# Fitting a nanobody to an HNH domain-containing protein

How does a binder cover a surface that is both acidic and greasy? This site, on an HNH domain-containing protein from the Chryseobacterium group, mixes aspartates with methionine, isoleucine and phenylalanine. Burying the hydrophobic groups can pay, but any charge buried with them needs a partner.

Target sequence: MNFNSTEKEIIQKYLSKEILDWSDDELKPIRDKIKHTLKVFWQEQCCYCNRGMEDEFDMIIDIEHILPKSKFRDLTFNYMNLSLSCKRCNMKIKKEKIDFIIDILTAKIDFTDKTNYKFIHPNFDVYKANMHYVNATLDDKKFIKYLPKTPKGEFTYTYFSLDRIERSTFNEIQGVNKNLEDNTDSIPLDIFESLNEILKDV

Starting nanobody: QVQLVESGGGLVQPGGSLRLSCAASRSGLLFGFMGWYRQAPGKERESVASHDNEEGAKYADSVKGRFTISRDNAKNTVYLQMNSLKPEDTAVYYCTTVALPRPERSWGQGTQVTVSS

In silico complex, binder last:
């Protein structure tokens, strides 16, 4: 992300203050540029829980400081430390915590080392290599599940309480029909086959 | 995909100096981060110094004041000037970079630095 000379002056003035207020009106052009730039590369999903944020918007999407600006002031405007998150993950769960960092001293020298994070790092890890997010909805029936594949996936699942997002209302007839094939009229065949393949290892 | 070529390692007496270089082989890439790690025998690899165009240079406490990192963006090359070397600095030194706009880390094969009394 490239800032022009005027934008750099705004950033420098902001960072020179003793008390930093991210909501400062003078920072608005900078916040708007950051959000726009991230949306160009954004997959329309929260960087932590991977829930869709299509046609979302604005009020439910936050600029995420992966290493919080209160503890990593020099990374406040660093593109590699920025992403987009939902308010649940950012404001209710993660907030300004840093307990997902393995070695804080290493993080202050090299924050880009993905092996120094307990959770799936939005920018340095490949999400689908660590966890699958499955979301299938048919009318009032839902199947929402997270499938961790690695220790980072399992940590992320617990850290963001992803169990509270999960739903399973399809096959609730007392275990009589756990075979998704019996419900194929309700789920497109290619999705059904993909789900069977993914779920047989769970 | 990105090849990193380290040079400048070798054998030096305590108190001596060495300058390491690391050149990225692929032109046209922007590197947001370039740095050095080291690994001594029987120890875990550790971060030594880093340089980011926006944040400048950062150092591990064990090398502050003795080592200086610098960067030539035109050549995609990072340097590590190591002064006042101690036997404890003996290690394989690895260059590392993170490319943009999709952050991707690359590692060099390492260069041996031996400080022998």
């Amino acid at each position: 992300m490239n800032f022009n000379s005027t934008e750099k002056e705004i950033i420098q003035k902001y960072l020179s203050k003793e008390i930093l207020d991210w909501s400062d009106d003078e920072l608005k052009p900078i916040r708007d540029k950051i959000k726009h730039t991230l949306k160009v590369f954004w997959q329309e999903q929260c960087c932590y829980c991977n829930r869709g944020m299509e046609d979302e918007f604005d009020m439910i999407i936050d600029i995420e400081h992966i290493l919080p600006k209160s503890k990593f002031r020099d990374l406040t405007f660093n593109y590699m430390n920025l992403s987009l998150s939902c308010k649940r993950c950012n404001m209710k769960i993660k907030k300004e915590k840093i307990d997902f960092i393995i070695d804080i001293l290493t993080a202050k020298i090299d924050f880009t080392d993905k092996t120094n994070y307990k959770f799936i790092h939005p920018n340095f890890d490949v999400y689908k290599a660590n966890m699958h997010y499955v979301n299938a909805t048919l009318d009032d029936k839902k199947f929402i599940k997270y499938l961790p594949k690695t220790p980072k996936g399992e940590f992320t699942y617990t850290y963001f309480s992803l169990d509270r997002i999960e739903r399973s209302t399809f096959n609730e007839i007392q275990g009589v029909n756990k075979n998704l094939e019996d419900n194929t009229d309700s789920i497109p065949l290619d999705i059904f086959e993909s789900l069977n393949e993914i779920l047989k290892d769970v | 995909q990105v090849q990193l070529v380290e040079s400048g390692g070798g054998l030096v007496q305590p108190g001596g100096s060495l300058r390491l270089s690391c050149a990225a082989s692929r032109s046209g890439l922007l590197f947001g981060f370039m740095g050095w790690y080291r690994q001594a025998p029987g120890k875990e690899r550790e971060s030594v110094a880093s340089h980011d165009n926006e944040e400048g240079a950062k150092y591990a406490d064990s090398v502050k004041g003795r080592f200086t990192i610098s960067r030539d963006n035109a050549k995609n090359t990072v340097y590590l000037q190591m002064n006042s070397l101690k036997p404890e600095d003996t290690a394989v030194y690895y260059c590392t970079t993170v490319a943009l706009p999709r952050p991707e880390r690359s590692w060099g094969q390492g260069t041996q630095v031996t400080v022998s009394s």

Residues are numbered sequentially along each chain, not by an antibody scheme. All structures and changes in binding described here are predicted rather than measured. Each round edits the running best, initially the starting nanobody.

## CDR3, CDR1 and the target's loops

Round 1. How does asparagine in place of both Val98 and Arg105, in the binder's CDR3, rate as a change to binding?

Result: Very harmful, by prediction. Val98 originally packs against target Met80 and Thr112. Arg105 forms a salt bridge with target Asp110, hydrogen-bonds to Thr112 and rests against Asp113. The variant has no reliable pose, and the blame cannot be divided between the edits.

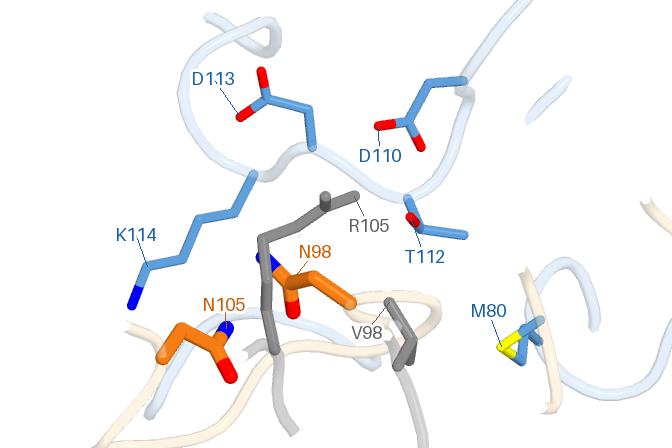
Asparagine at binder positions 98 and 105, overlaid on the earlier pose near target Met80, Asp110 and Thr112, with old side chains gray, new ones orange and target residues blue. The close-ups each come from a single predicted structure, whose polar contacts are dashed; the text goes by what most predictions agree on, which may be fewer bonds.

Round 2. What is the expected outcome of tyrosine in place of the binder's Pro103, also in CDR3?

Result: Predicted binding is greatly improved. Proline touches target Met80 and Phe124; tyrosine keeps both and reaches Asn123, although binder Val98 eases away from Thr112. The broad ring probably covers this largely hydrophobic patch more fully. Tyr103 joins the running best.

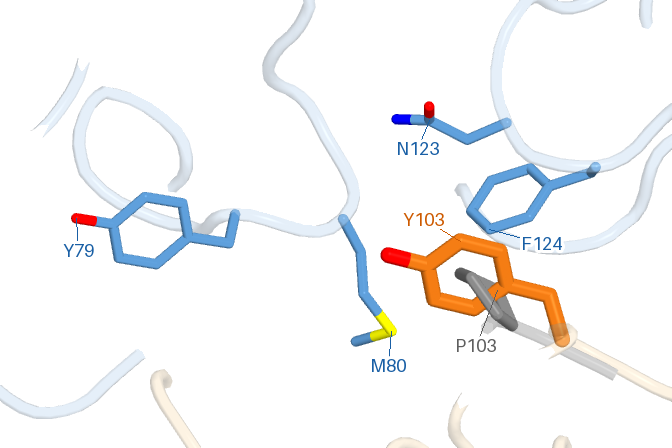
Tyrosine in place of Pro103, with target Met80, Asn123 and Phe124.

Round 3. What would you expect leucine in place of the binder's Gly32, in CDR1, to do to binding, if anything?

Result: Weaken it, the prediction says. Glycine only grazes target Met80, while leucine packs against it, so the contacts do not explain the loss. The loop may need glycine's backbone freedom.

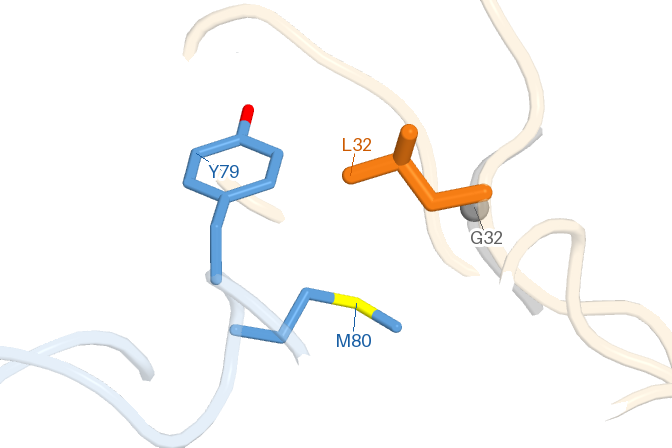
Leucine in place of Gly32, with target Tyr79 and Met80.

Round 4. What is the impact of leucine in place of the binder's Tyr59, in CDR2, and tyrosine in place of its Arg105?

Result: Predicted binding strength falls sharply. No dependable pose emerges. Tyr59 has only a glancing contact with target Ile109 to lose, whereas neutral tyrosine cannot reproduce Arg105's salt bridge to Asp110. That makes position 105 the likelier cause, though neither edit is isolated.

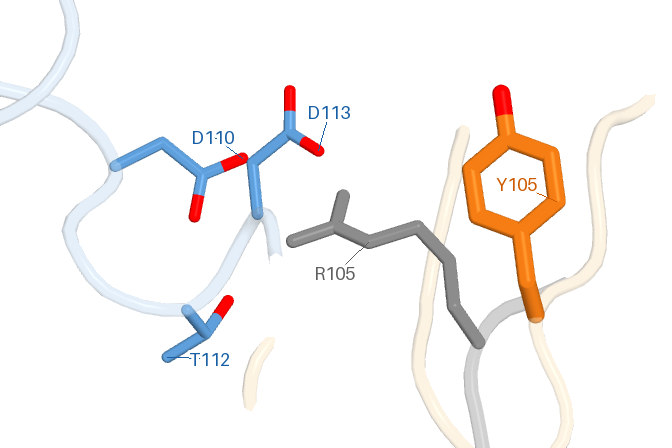
Tyrosine in place of Arg105, overlaid on the earlier pose beside target Asp110, Thr112 and Asp113.

## The CDR2 edge and the CDR3 contacts

Round 5. With tyrosine in place of both Glu54 and Glu55 in CDR2, how does the binder compare with the running best?

Result: It is predicted to bind comparably. Glu54 scarcely reaches target Met1 and Asn78, while Tyr54 hydrogen-bonds to the Met1 backbone and lies against Asn78. Tyr55 removes a negative charge beside target Asp74 and packs on Asp74 and Leu75. These apparent gains bring no clear benefit, and the edits are not kept.

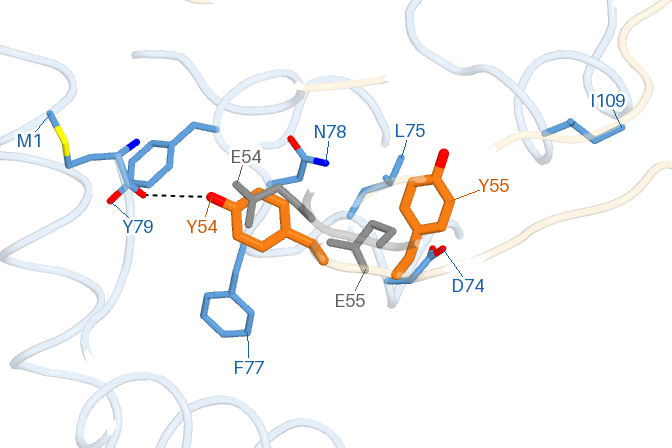
Tyrosine in place of Glu54 and Glu55, with target Met1, Asp74, Leu75 and Asn78.

Round 6. With proline in place of the binder's Tyr103 and threonine in place of its Arg105, would binding suffer?

Result: Yes, predicted binding suffers badly. The variant cannot be placed with confidence. It gives up both the ring that covers target Met80, Asn123 and Phe124 and the charge that pairs with Asp110, and either loss could contribute.

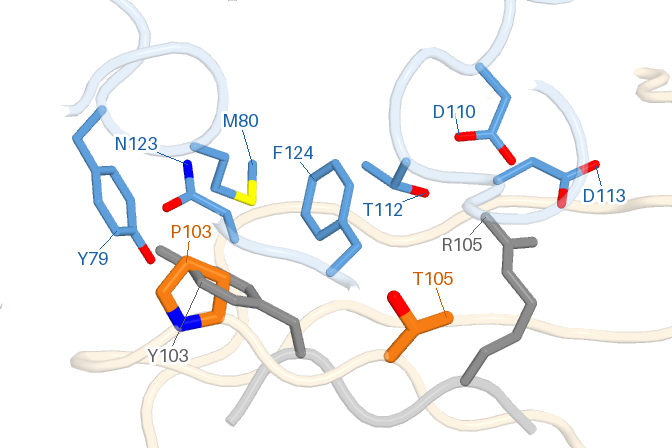
Proline in place of Tyr103 and threonine in place of Arg105, with target Met80, Asp110, Thr112 and Phe124.

Round 7. How does arginine in place of the binder's Glu54, combined with proline in place of its Tyr103, rate?

Result: Strongly harmful, in the model. Arg54 gains hydrogen bonds to target Asn2 and the Met1 backbone. Proline retains Met80 and Phe124 but loses Asn123, and binder Arg105 stops packing against Asp113. Undoing round 2 plausibly explains the drop, though Arg54 may share in it.

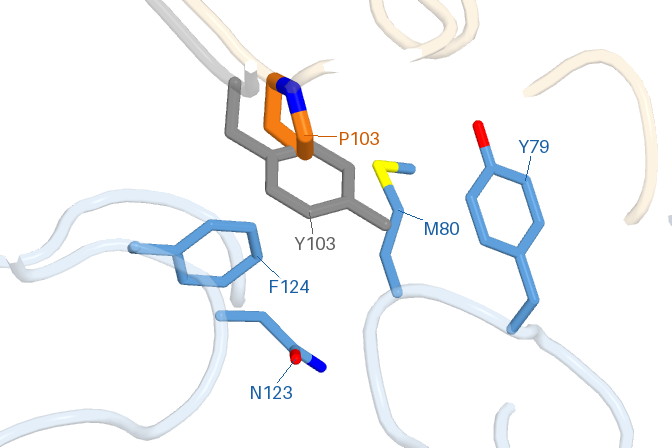
Proline in place of Tyr103, with target Met80, Asn123 and Phe124.

Round 8. What outcome is expected from tyrosine in place of the binder's Leu100, in CDR3?

Result: Binding is predicted to be severely impaired. Both side chains pack against target Met80, so the ring gains no new partner, and binder Lys58 loses its contact with Ile109. The extra bulk may shift how the nanobody sits.

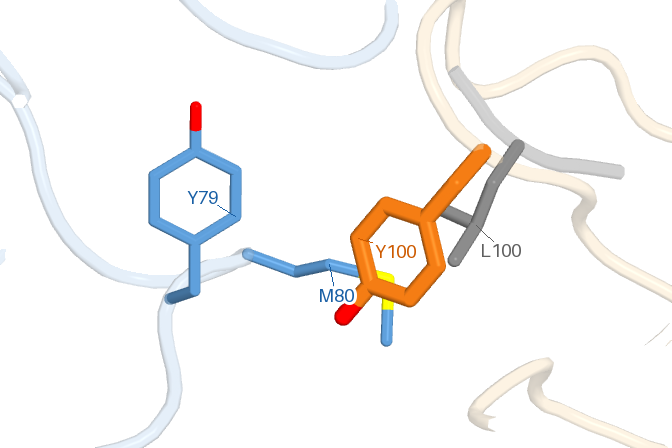
Tyrosine in place of Leu100, with target Tyr79 and Met80.

Round 9. What might serine in place of the binder's Arg105 do to the strength of binding?

Result: Weaken it greatly, as modelled. This edit alone leaves no trustworthy pose. Serine is too short and lacks the charge to replace arginine's network with target Asp110, Thr112 and Asp113. Losing that network could also account for rounds 1, 4 and 6.

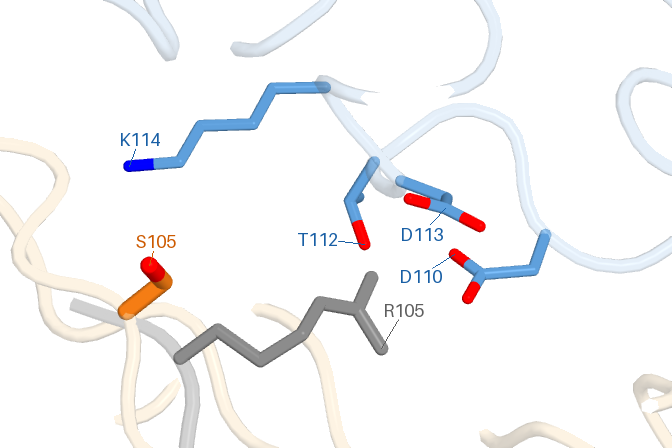
Serine in place of Arg105, with target Asp110, Thr112 and Asp113.

## CDR1, CDR2 and CDR3 across the site

Round 10. What impact do lysine in place of the binder's Phe33, in CDR1, and histidine in place of its Val98 have?

Result: Computed binding strength drops steeply. Phe33 lies against target Asp110 and Thr112 in the running best, with Val98 just brushing Thr112. Lysine might seem suited to an aspartate, but the variant finds no convincing pose. Lost aromatic packing or crowding by histidine could be responsible.

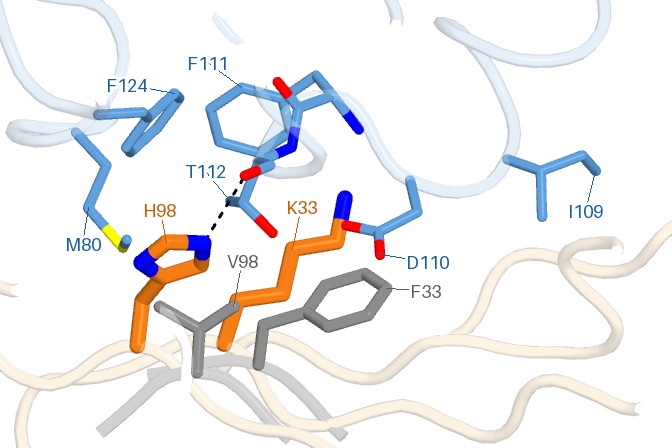
Lysine in place of Phe33 and histidine in place of Val98, with target Met80, Asp110 and Thr112.

Round 11. Following aspartate in place of Ser50, in CDR2, and asparagine in place of Tyr103, how does the binder compare?

Result: It is predicted to bind far worse. Its pose is uncertain. Ser50 packs on target Ile109 and hydrogen-bonds to its backbone, a setting that may be hostile to a negative charge. The ring at 103 disappears too, so the cause stays open.

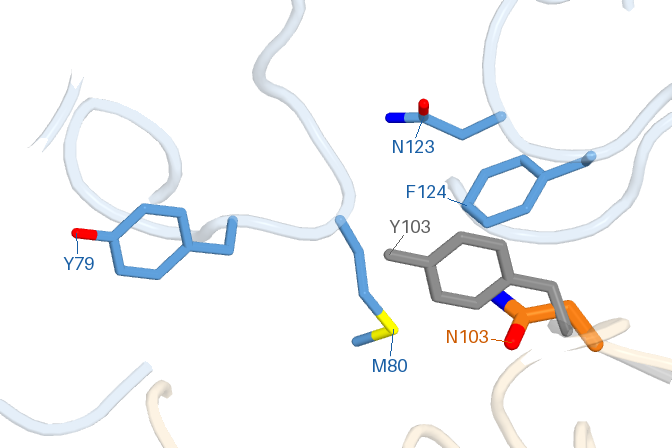
Asparagine in place of Tyr103, overlaid on the earlier pose beside target Met80, Asn123 and Phe124.

Round 12. With glycine in place of the binder's Ser50 and histidine in place of its Glu55, would binding suffer?

Result: No, predicted binding improves. Glycine surrenders the hydrogen bond to target Ile109 and makes only faint contact. Histidine removes the like charge beside target Asp74, hydrogen-bonds to that residue's backbone and to Asn78, and packs against Asn78. Either edit could supply the gain, and both enter the running best.

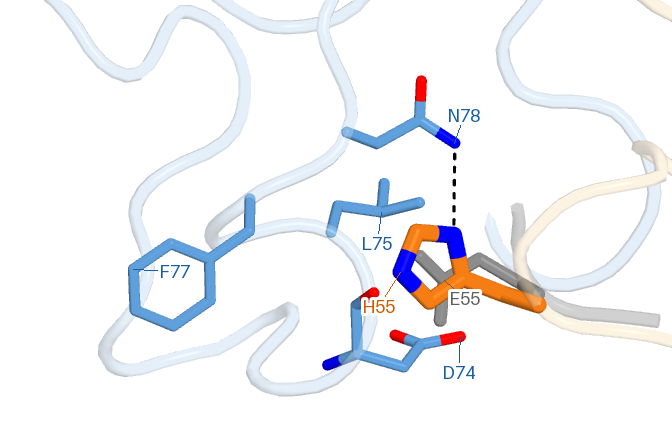
Histidine in place of Glu55, with target Asp74, Leu75 and Asn78.

Round 13. How do glutamate in place of the binder's Gly32 and phenylalanine in place of its Tyr103 rate together?

Result: Harmful, by prediction. Phenylalanine keeps tyrosine's partners and adds target Tyr79, while glutamate presses against hydrophobic Met80. Binder Phe33 loses Thr112, and His55 trades its hydrogen bond to Asn78 for packing on Asp74. Round 3 casts suspicion on the side chain at 32, but the missing hydroxyl at 103 may also matter.

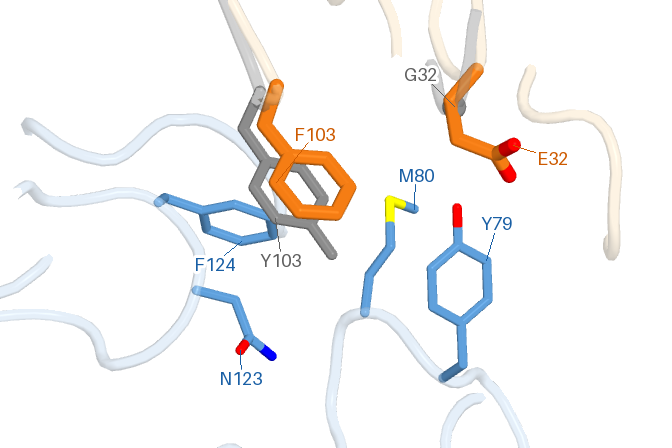
Phenylalanine in place of Tyr103 and glutamate in place of Gly32, with target Tyr79, Met80, Asn123 and Phe124.

Round 14. What is the expected outcome of arginine in place of the binder's Val98?

Result: Predicted binding is heavily impaired. Arginine reaches much farther than valine, packing on target Met80, Thr112 and Phe124 and hydrogen-bonding to the Thr112 backbone. Yet binder Asp52 and His55 both lose their hydrogen bonds to Asn78, with His55 now leaning on Asp74 instead. A long, charged side chain here seems to unsettle the CDR2 side.

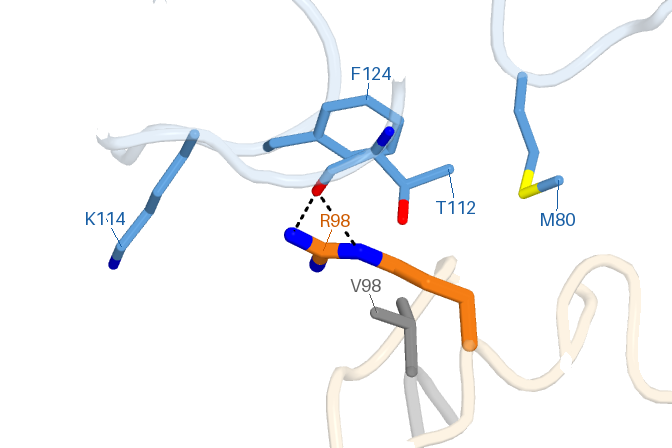
Arginine in place of Val98, with target Met80, Thr112 and Phe124.

Round 15. What would you expect arginine in place of the binder's Lys58, in CDR2, and asparagine in place of its Tyr103 to do?

Result: Little or nothing to predicted binding. Arginine preserves lysine's salt bridge to target Asp74 and its packing on Ile109. Asparagine loses Met80 but keeps Phe124 and hydrogen-bonds to the Asn123 backbone, while binder His55 loses its hydrogen bonds. A ring at 103 therefore appears dispensable in this combination, which points toward Asp50 in round 11. The running best stays.

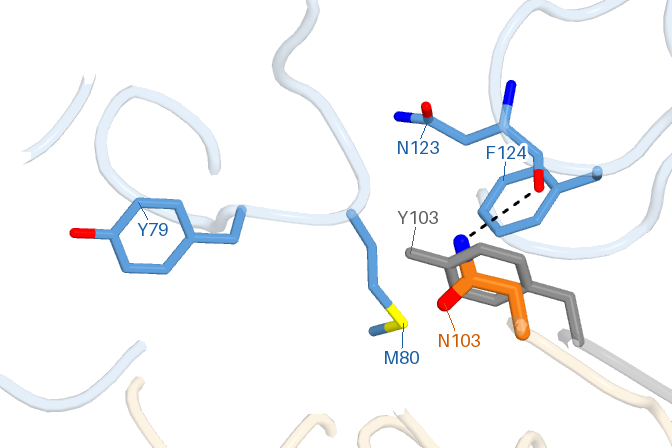
Asparagine in place of Tyr103, with target Met80, Asn123 and Phe124.

Round 16. What is the impact of leucine in place of both Phe33 and Val98 in the binder?

Result: Modelled binding strength decreases. Leu33 keeps target Asp110 but lets go of Thr112, which Leu98 now packs against, and binder Asp52 loses its hydrogen bond to Asn78. Staying hydrophobic is apparently not enough; shape seems to count at one or both positions.

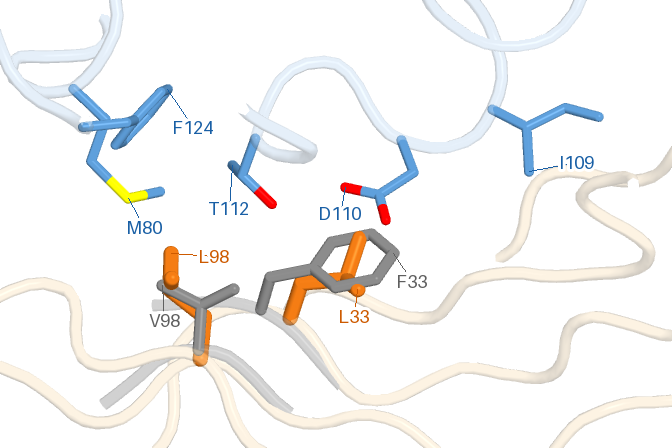
Leucine in place of Phe33 and Val98, with target Met80, Asp110 and Thr112.

Round 17. Following threonine in place of Asp52 and glutamate in place of His55, both in CDR2, how does the binder compare?

Result: It is predicted to bind better. Threonine gives up aspartate's hydrogen bond to target Asn78 and lightly touches Phe111. Glutamate loses histidine's bond to the Asp74 backbone, but hydrogen-bonds to Asn78 and packs on Asp74, Leu75 and Asn78. Removing the nearby charge at 52 may make glutamate easier to accommodate, though neither edit is tested alone. Both are kept.

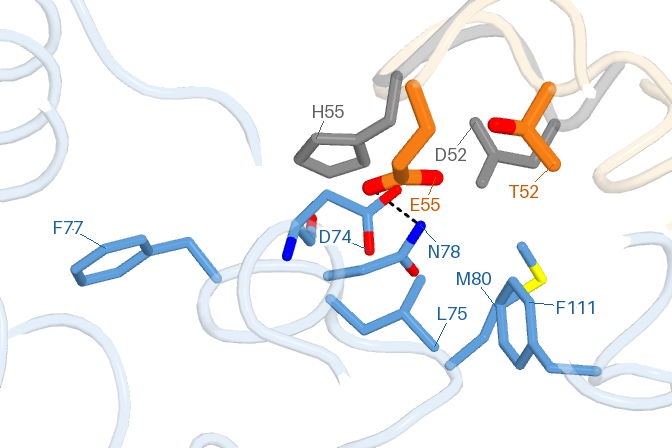
Glutamate in place of His55 and threonine in place of Asp52, with target Asp74, Leu75, Asn78 and Phe111.

## The whole interface

The design from round 17 is the overall best, with a confidently modelled interface and far better predicted binding than the start. It carries Gly50, Thr52 and Tyr103, with position 55 back at glutamate.

Final nanobody: QVQLVESGGGLVQPGGSLRLSCAASRSGLLFGFMGWYRQAPGKERESVAGHTNEEGAKYADSVKGRFTISRDNAKNTVYLQMNSLKPEDTAVYYCTTVALPRYERSWGQGTQVTVSS

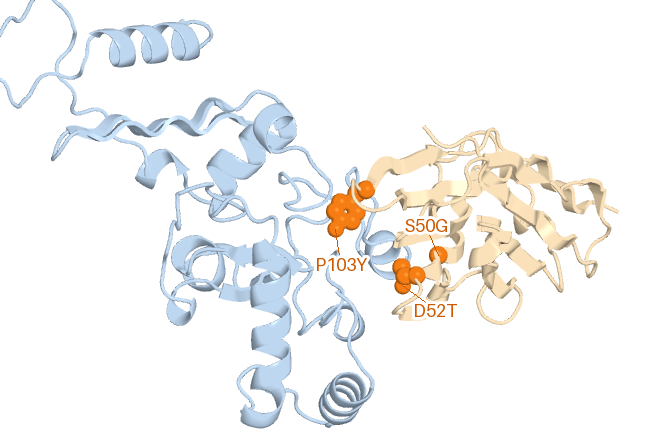
The final complex, with the target pale blue, the binder pale orange and side chains that differ from the start as orange spheres.

What does this target want from a binder? The predictions favor arginine at binder position 105, facing the target's Asp110, Thr112 and Asp113 loop. Binder Phe33 packs on that loop and framework Tyr37 hydrogen-bonds to its aspartates, while framework Ser47 rests on Ile109, although Tyr37 and Ser47 are never varied. Tyrosine at 103, over target Met80, Asn123 and Phe124, gives the clearest single gain, though asparagine is tolerated alongside Arg58.

In CDR2, the favored arrangement is a positive charge at 58 for target Asp74, a hydrogen-bonding side chain at 55 for Asn78, and small, uncharged residues at 50 and 52, with the evidence coming from paired edits.

The predictions argue against removing Arg105, replacing Phe33, or enlarging Gly32, Val98 or Leu100. Around target Met80, extra contact often accompanies weaker predicted binding, so judge each new side chain by what it does to the rest of the interface.